The target is a bacterial Smr domain-containing protein, possibly a single domain of it.

Target sequence: MADVSDGRDEPVILPIEDSLDLHAFAPRDIPSVVDEYLRAARQRGLGEVRLIHGRGTGAQRAVVQSLLAAHPLVARFFDAPPERGGWGATVVVLKA

Starting nanobody, numbered sequentially along the chain: EVQLVESGGGLVQAGGSLRLSCVASGISDERQQMAWYRQPPGNERDWVATIYLELESYADSVKGRFTVSRDNAKNTLYLQMNSLEPEDTATYYCWDHRDDIWGQGTLVTVSS

The predicted pose of the binder on its target:
Amino acid sequence: MADVSDGRDEPVILPIEDSLDLHAFAPRDIPSVVDEYLRAARQRGLGEVRLIHGRGTGAQRAVVQSLLAAHPLVARFFDAPPERGGWGATVVVLKA
Amino acid sequence: EVQLVESGGGLVQAGGSLRLSCVASGISDERQQMAWYRQPPGNERDWVATIYLELESYADSVKGRFTVSRDNAKNTLYLQMNSLEPEDTATYYCWDHRDDIWGQGTLVTVSS
């Protein structure tokens, strides 16, 4: 009930958005950004997030989904349904 | 509603510097992902730089010369552009991920 501020090991935590647009990052930064985002989302208790990478040739989709396949926090992932971006975005389900 | 307004563009000689500003209005919360894009004359809009929380990412063509920053108290995103080249000539746009909103743009012309 009451705030516990003294001796706490948990700072004030800002809300995290449940999607991230990867178009706006250099390709070399994608692995670290995806890793940091998934860890922050898991820490905030999100069960599902969406990574937006675009359609194009499918190259960025392939890179992103390869990262997700190897990521320890990812339970599964799939192309977003049409109303949420289709194969231009990937839905990520995080492990419990 | 939510509106982004860029300013700070102009005519500058190669090697010069400019600082662009993007003021966000009509919002009540901090924005997490915001970015700068640019559209050179007759070309597609290209990504320039992104700020996400504390992380920054830059296109190869501007890394080391441009710096993105923001002042959350003023809801303002900045782009400091140093060592400008004629190839940097473009209309520069501010973008907000959450609402998928763009500013009207500010023109930067770099002459040799």

All structures and changes in binding described here came from computation, not measurement.

## Round 1: E54S and Y58T

Both mutations fell in CDR2, where Glu54 had no lasting target contact and the backbone of Tyr58 hydrogen-bonded to the target's Arg28. Judged against the starting design, the variant's predicted hold was neither firmer nor looser, so the start remained the incumbent. Ser54 only grazed the target's Glu36. Thr58 kept the hydrogen bond, which needs no particular side chain.

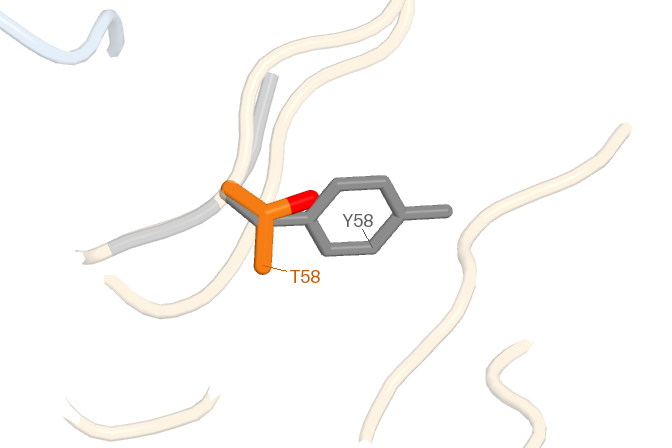
Y58T, with the old side chain gray and the new one orange; target residues, blue in these close-ups, are too distant to appear here. Each close-up shows one of several predicted models, with close polar atoms joined by dashes; the description keeps to bonds found in a majority of the models.

## Round 2: S28G and Y58K

The binder's Ser28, in CDR1, made no persistent contact, while Tyr58 offered its backbone to the target's Arg28. With both mutations, binding was expected to increase, and the variant became the incumbent. Gly28 stayed off the target, Lys58 kept the backbone bond, and the binder's Gln32 gained a backbone hydrogen bond to the target's Glu17. Glycine may have let CDR1 settle differently, but neither mutation was tested alone.

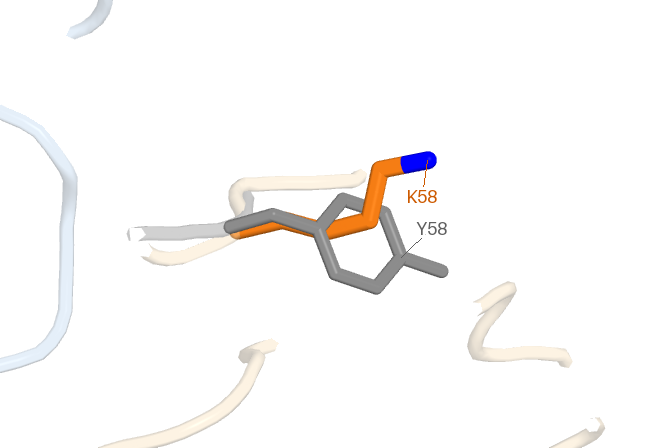
Y58K, with no target residue near enough to be drawn.

## Round 3: L55V

Leu55 in CDR2 rested against Val33 on a target helix. The predicted result of taking on L55V was an improvement in binding, and the mutation was kept. Val55 touched both Ser32 and Val33 of the target. The binder's Leu53 gained contact with Glu36 and Tyr37, and its Glu54 with Glu36, although CDR1 lost contacts with the target's Leu14, Pro15 and Ile16. The shorter side chain probably let CDR2 lie closer along the helix.

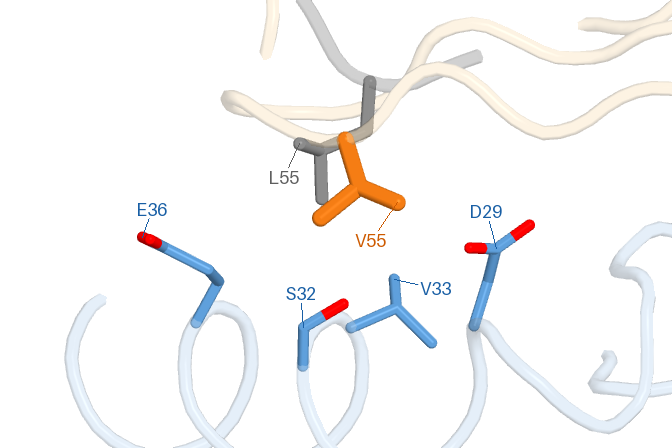
L55V beside the target's Asp29, Ser32, Val33 and Glu36.

## Round 4: T50F and Y52M

In CDR2, Thr50 hydrogen-bonded to the backbone of the target's Ala24 and touched Phe25, while Tyr52 lay against the target's Leu20, Phe25 and Tyr37. The variant's modelled hold was far looser than the incumbent's, and it was dropped. No reliable complex emerged. Losing a hydroxyl, adding bulk at position 50 or removing the ring at 52 could each have contributed.

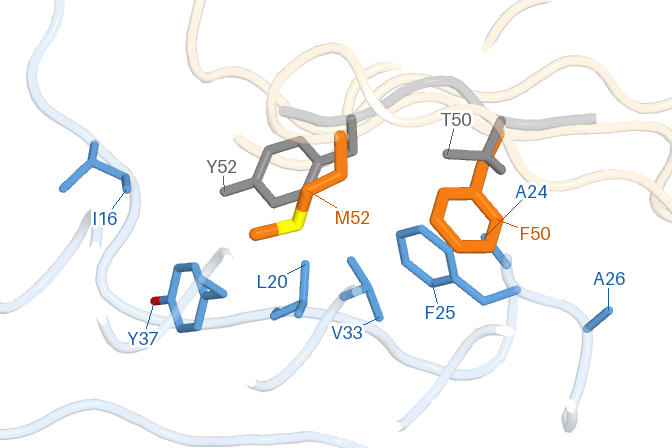
T50F and Y52M laid onto the incumbent's pose, near the target's Leu20, Ala24, Phe25 and Tyr37.

## Round 5: R31F

Arg31 in CDR1 touched the target's Ile16 and sat near its similarly charged Arg44. With R31F, binding was expected to rise, and this variant took over as incumbent. Phe31 nestled against Tyr37, Ala40, Ala41 and Arg44 on the target helix, and the binder's Glu30 formed a salt bridge with Arg44. The mutation likely both relieved repulsion and covered a largely nonpolar patch.

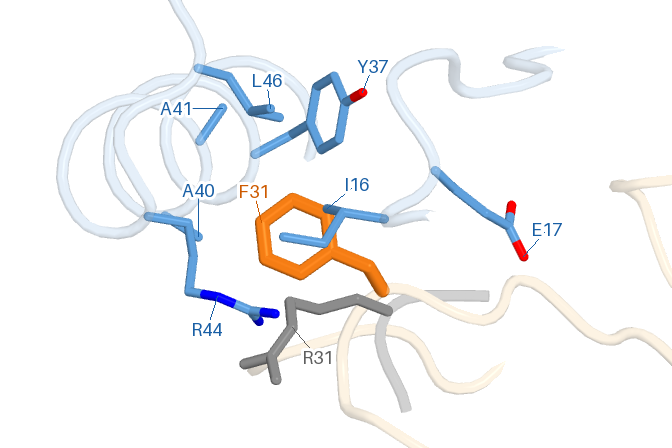
R31F among the target's Ile16, Tyr37, Ala40, Ala41 and Arg44.

## Round 6: K58Y and R98K

Lys58 made the backbone bond to the target's Arg28. Arg98 in CDR3 lay against the target's Pro15 and Glu17, hydrogen-bonding to the former's backbone and forming a salt bridge with the latter. Together the mutations brought essentially no predicted change in binding, and the incumbent stayed. Tyr58 merely brushed the target's Ala26 and Asp29, Lys98 held no contact, and the binder's Glu30 and Phe31 lost part of their grip on the helix. The contacts do not explain why these losses cost so little.

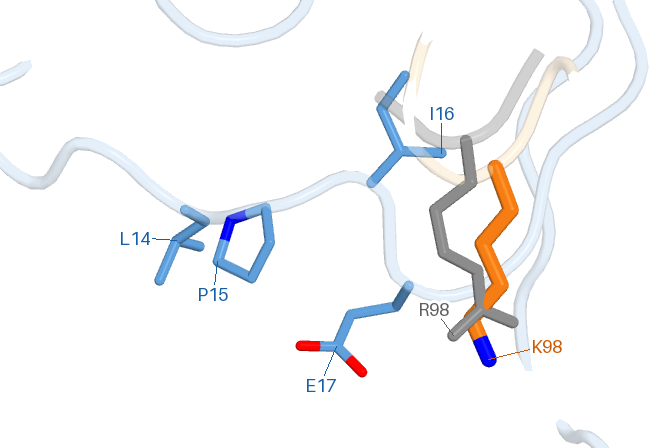
R98K near the target's Leu14, Pro15, Ile16 and Glu17.

## Round 7: E56Y and S57L

Glu56 in CDR2 only skimmed the target's Asp29. Ser57 touched the target's Phe25 and Asp29 and hydrogen-bonded to Asp29 and the Ala26 backbone. Against the incumbent, the computed hold was much weaker, so neither mutation was kept. The variant could not be placed with confidence. Leucine cannot supply serine's side-chain hydrogen bonds, a plausible cause, though Tyr56 may share the blame.

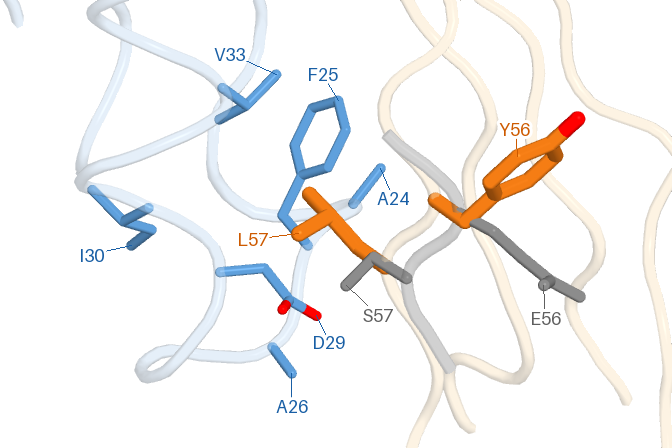
E56Y and S57L overlaid on the incumbent's pose, by the target's Phe25, Ala26 and Asp29.

## Round 8: Y52I

This round changed only Tyr52, whose ring met the target's Leu20, Phe25 and Tyr37. Binding was expected to fall sharply, leaving the incumbent in place. No dependable binding mode was found. Hydrophobicity alone seemed insufficient, perhaps because branched isoleucine lacks the reach and flat face of a ring.

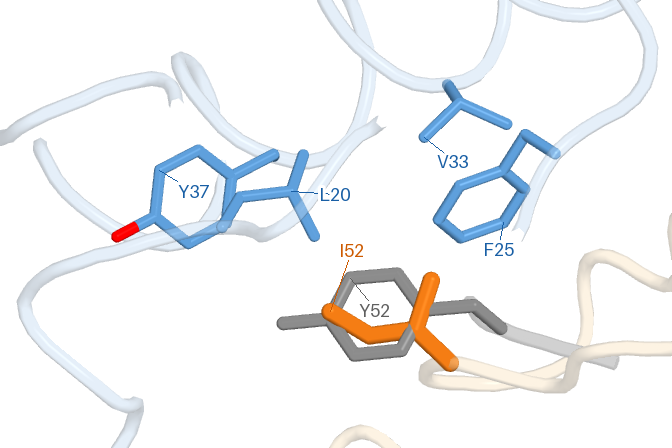
Y52I with the target's Leu20, Phe25, Val33 and Tyr37.

## Round 9: I27L and R98N

Ile27 in CDR1 made glancing contact with the target's Leu14, and Arg98 engaged its Pro15 and Glu17. Adopting both mutations gave a large predicted loss of binding, and they were discarded. Leu27 lost touch with the target and Asn98 only grazed Glu17, while the binder's Gln33 shifted from the target's Leu20 and Asp21 toward Phe25. Since Lys98 had shed the arginine's contacts with little effect, their loss alone seems insufficient; the missing positive charge or a disturbed CDR1 may have mattered.

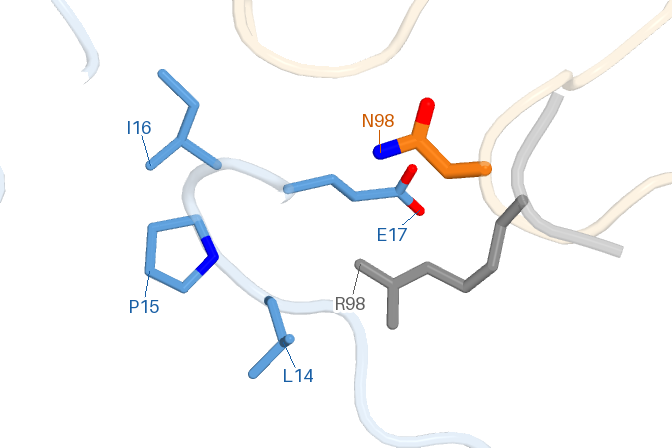
R98N beside the target's Leu14, Pro15, Ile16 and Glu17.

## Round 10: S57T

Ser57 sat against the target's Phe25 and hydrogen-bonded to its Asp29 and Ala26 backbone. With threonine there, the predicted hold was far looser, and the incumbent stood. The modelled complex was unreliable. Threonine retains a hydroxyl, so its extra methyl group probably crowded the site, a reading that also fits the bulkier leucine of round 7.

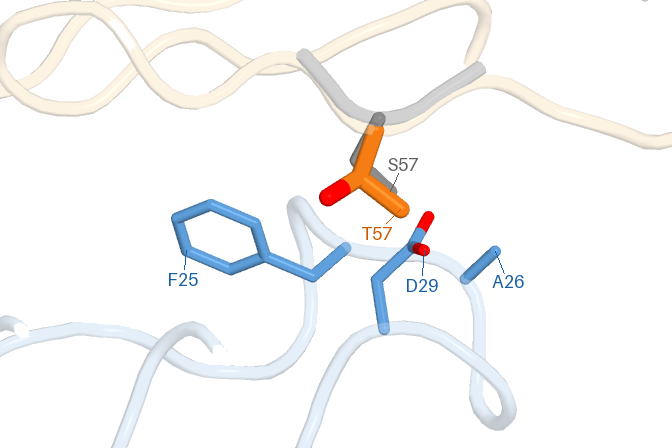
S57T superposed on the incumbent's pose, with the target's Phe25, Ala26 and Asp29.

## Round 11: L53Q

Leu53 in CDR2 lay along the target helix at Glu36, Tyr37 and Ala40. With L53Q, binding was expected to drop steeply, and leucine was retained. The variant found no convincing position on the target. A polar amide is likely a poor partner for a surface formed largely by a ring and a methyl group.

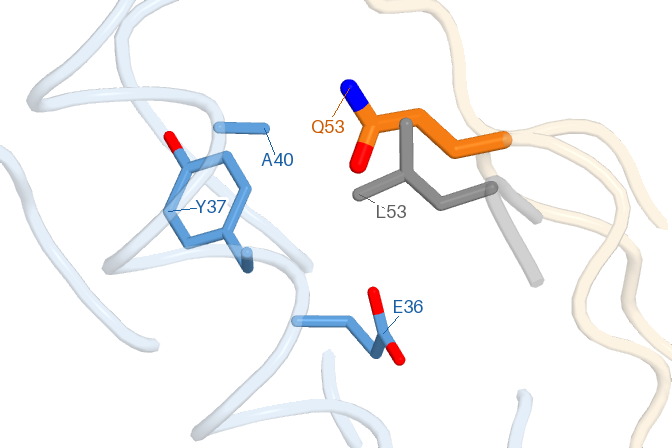
L53Q laid onto the incumbent's pose, facing the target's Glu36, Tyr37 and Ala40.

## Round 12: T50I

Thr50 touched the target's Phe25 and hydrogen-bonded to its Ala24 backbone. Substituting isoleucine meant a heavy loss of computed binding, so the incumbent was unchanged. No trustworthy arrangement emerged. Isoleucine keeps threonine's branching but, like the phenylalanine of round 4, is larger and lacks a hydroxyl, suggesting that this site needs a small hydrogen-bonding residue.

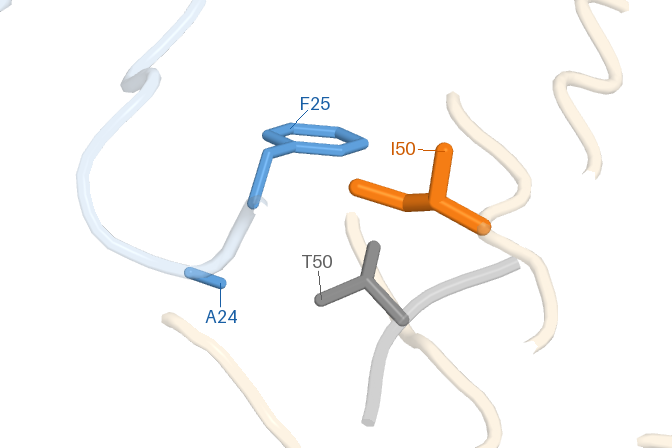
T50I next to the target's Ala24 and Phe25.

## Round 13: Q33K

The binder's Gln33, in CDR1, touched the target's Leu20 and Asp21 and hydrogen-bonded to the Asp21 backbone. The Q33K variant's predicted hold was much looser than the incumbent's, and it was set aside. Its placement was uncertain. Although lysine might seem a natural partner for the acidic residues nearby, a neutral amide probably suited this backbone contact better.

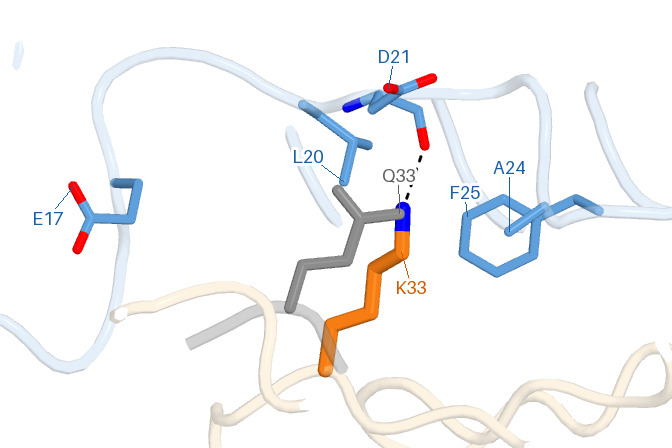
Q33K near the target's Glu17, Leu20, Asp21 and Phe25.

## Round 14: H97M

His97 in CDR3 hydrogen-bonded to the target's Ser19 and touched its Asp21. With methionine, binding was expected to decrease greatly, and the mutation was rejected. Met97 contacted the target's Asp21 and Ala24 but made no bond to Ser19. The binder's Trp95 lost Asp21, and its Phe31 lost Tyr37 and Ala41. The histidine's polar contact may have helped align the wider interface.

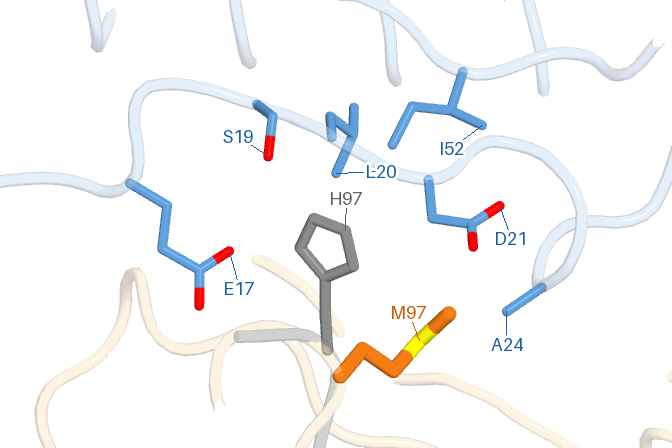
H97M by the target's Ser19, Leu20, Asp21 and Ala24.

## Round 15: W95H

Trp95 in CDR3 leaned on the target's Asp21. The computed consequence of W95H was a major loss of binding, so tryptophan stayed. His95 made no lasting contact. The binder's Val55 picked up the target's Glu36, but Glu30 lost its salt bridge to Arg44 and Phe31 slipped off Tyr37 and Ala40. The large indole may have braced the binder in a way the smaller ring could not.

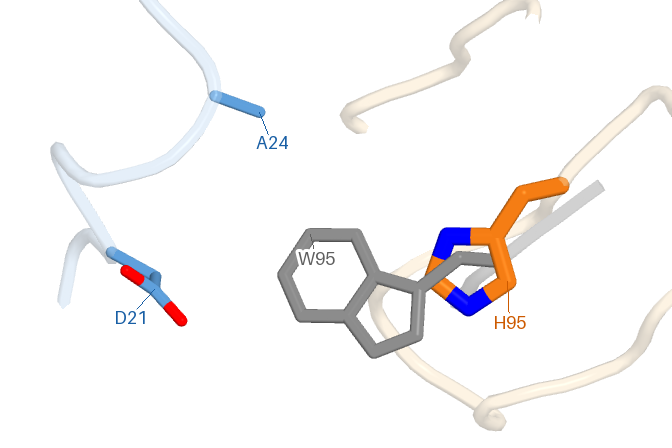
W95H with the target's Asp21 and Ala24.

## Round 16: Y52F

This mutation removed only the hydroxyl of Tyr52, the ring facing the target's Leu20, Phe25 and Tyr37. The modelled hold was about as firm as that of the incumbent, which was retained. Phe52 kept those partners and added the target's Val33. The binder's Phe31 gained Leu46, while its Leu53 lost Ala40. The ring appeared to do the work, with the hydroxyl dispensable.

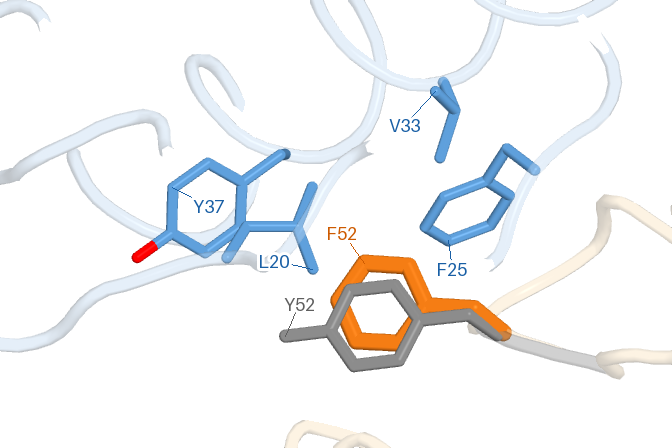
Y52F amid the target's Leu20, Phe25, Val33 and Tyr37.

## Round 17: Y52M and H97V

Tyr52 covered the target's Leu20, Phe25 and Tyr37, and His97 engaged its Ser19 and Asp21. With both replaced, binding was expected to fall far below the incumbent's, and the pair was dropped. The binder adopted a different orientation, with Met52 touching only the target's Leu20 and Val97 meeting Phe25. Both positions had been sensitive on their own, so either mutation could have been responsible.

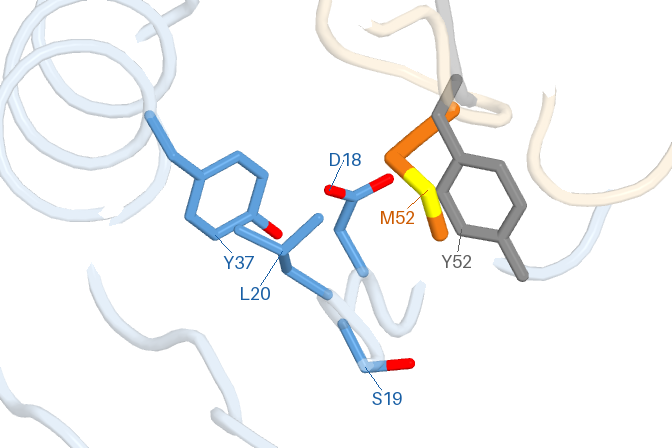
Y52M with the old binder laid onto the new pose, near the target's Asp18, Ser19, Leu20 and Tyr37.

## Round 18: Y52S

Serine replaced Tyr52 at the target's Leu20, Phe25 and Tyr37 cluster. The predicted result was a severe loss of binding, and the incumbent remained. No credible complex was obtained. A hydroxyl without the ring presumably left the hydrophobic patch unfilled, consistent with phenylalanine being the only tolerated substitute.

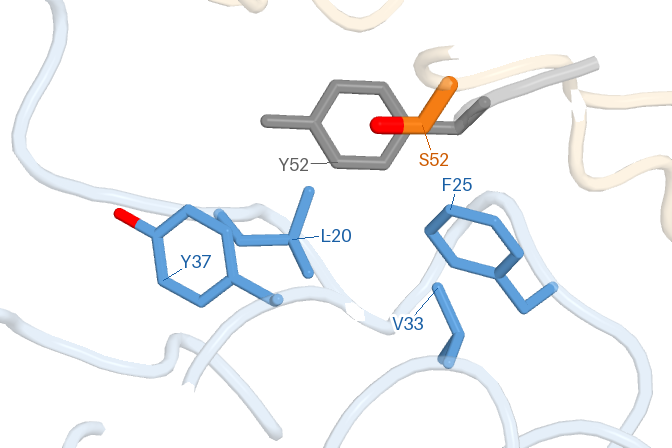
Y52S overlaid on the incumbent's pose, with the target's Leu20, Phe25, Val33 and Tyr37.

## Round 19: L53Y

Leu53 contacted the target's Glu36, Tyr37 and Ala40. Judged against the incumbent, the L53Y variant's predicted hold was far looser, and it was not kept. Tyr53 reached only Glu36. The binder's Gln33 and Thr50 gained contact with Phe25 and Ala24 respectively, but its Glu30 lost the Arg44 salt bridge and Phe31 lost Tyr37 and Ala41. Taken with the glutamine result, this suggested a site suited to a medium-sized aliphatic side chain.

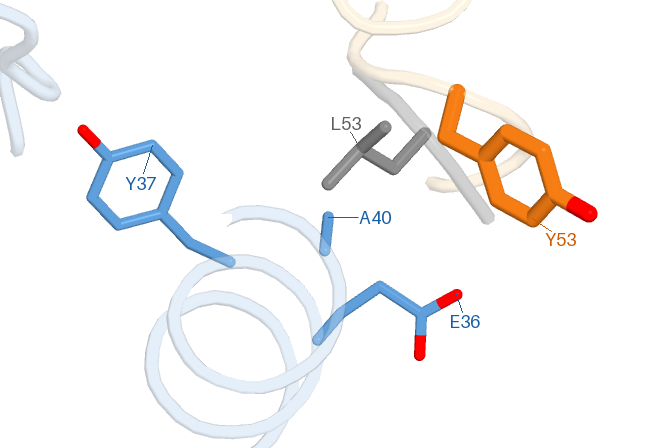
L53Y against the target's Glu36, Tyr37 and Ala40.

## What the predictions favor

The best design was the round 5 variant, carrying S28G, R31F, L55V and Y58K. It was predicted to bind far better than the start, with a confidently modelled interface.

Final sequence: EVQLVESGGGLVQAGGSLRLSCVASGIGDEFQQMAWYRQPPGNERDWVATIYLEVESKADSVKGRFTVSRDNAKNTLYLQMNSLEPEDTATYYCWDHRDDIWGQGTLVTVSS

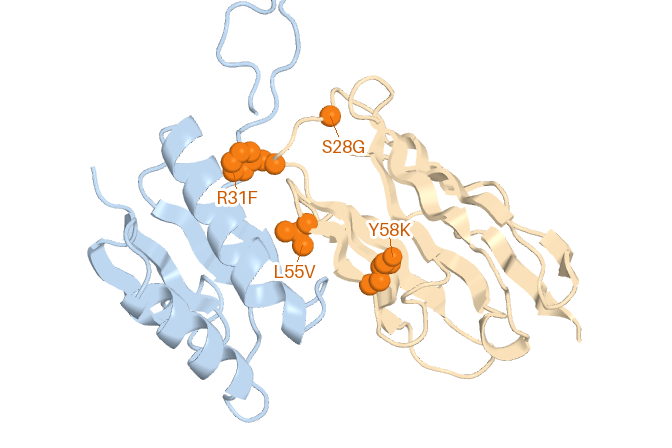
The final complex, with the target pale blue, the binder pale orange and side chains that differ from the start as orange spheres.

The predictions favored nonpolar cover for the target's helix and neighboring hydrophobic patch. On the binder, that meant phenylalanine at 31 against Tyr37, Ala40 and Ala41, tyrosine or phenylalanine at 52 over Leu20 and Phe25, leucine at 53, and a compact valine at 55.

Along the target's strand and loop from Ser19 to Ala26, and at Asp29, they favored closely fitted hydrogen bonders: the binder's Gln33, Thr50, Ser57 and His97, supported by Trp95. The binder's Glu30, Asp60 and Arg98 paired with the target's Arg44, Arg28 and Glu17, though the last pairing appeared dispensable. Framework Trp47 also contacted the target's Ala24 to Ala26 but was never varied. Binder positions 54 and 58 seemed more forgiving.

The predictions argued against a positive charge facing the target's Arg44 and, on the binder, against extra bulk at 50 or 57, a nonaromatic residue at 52, glutamine or tyrosine at 53, lysine at 33, a smaller ring at 95 and a nonpolar residue at 97.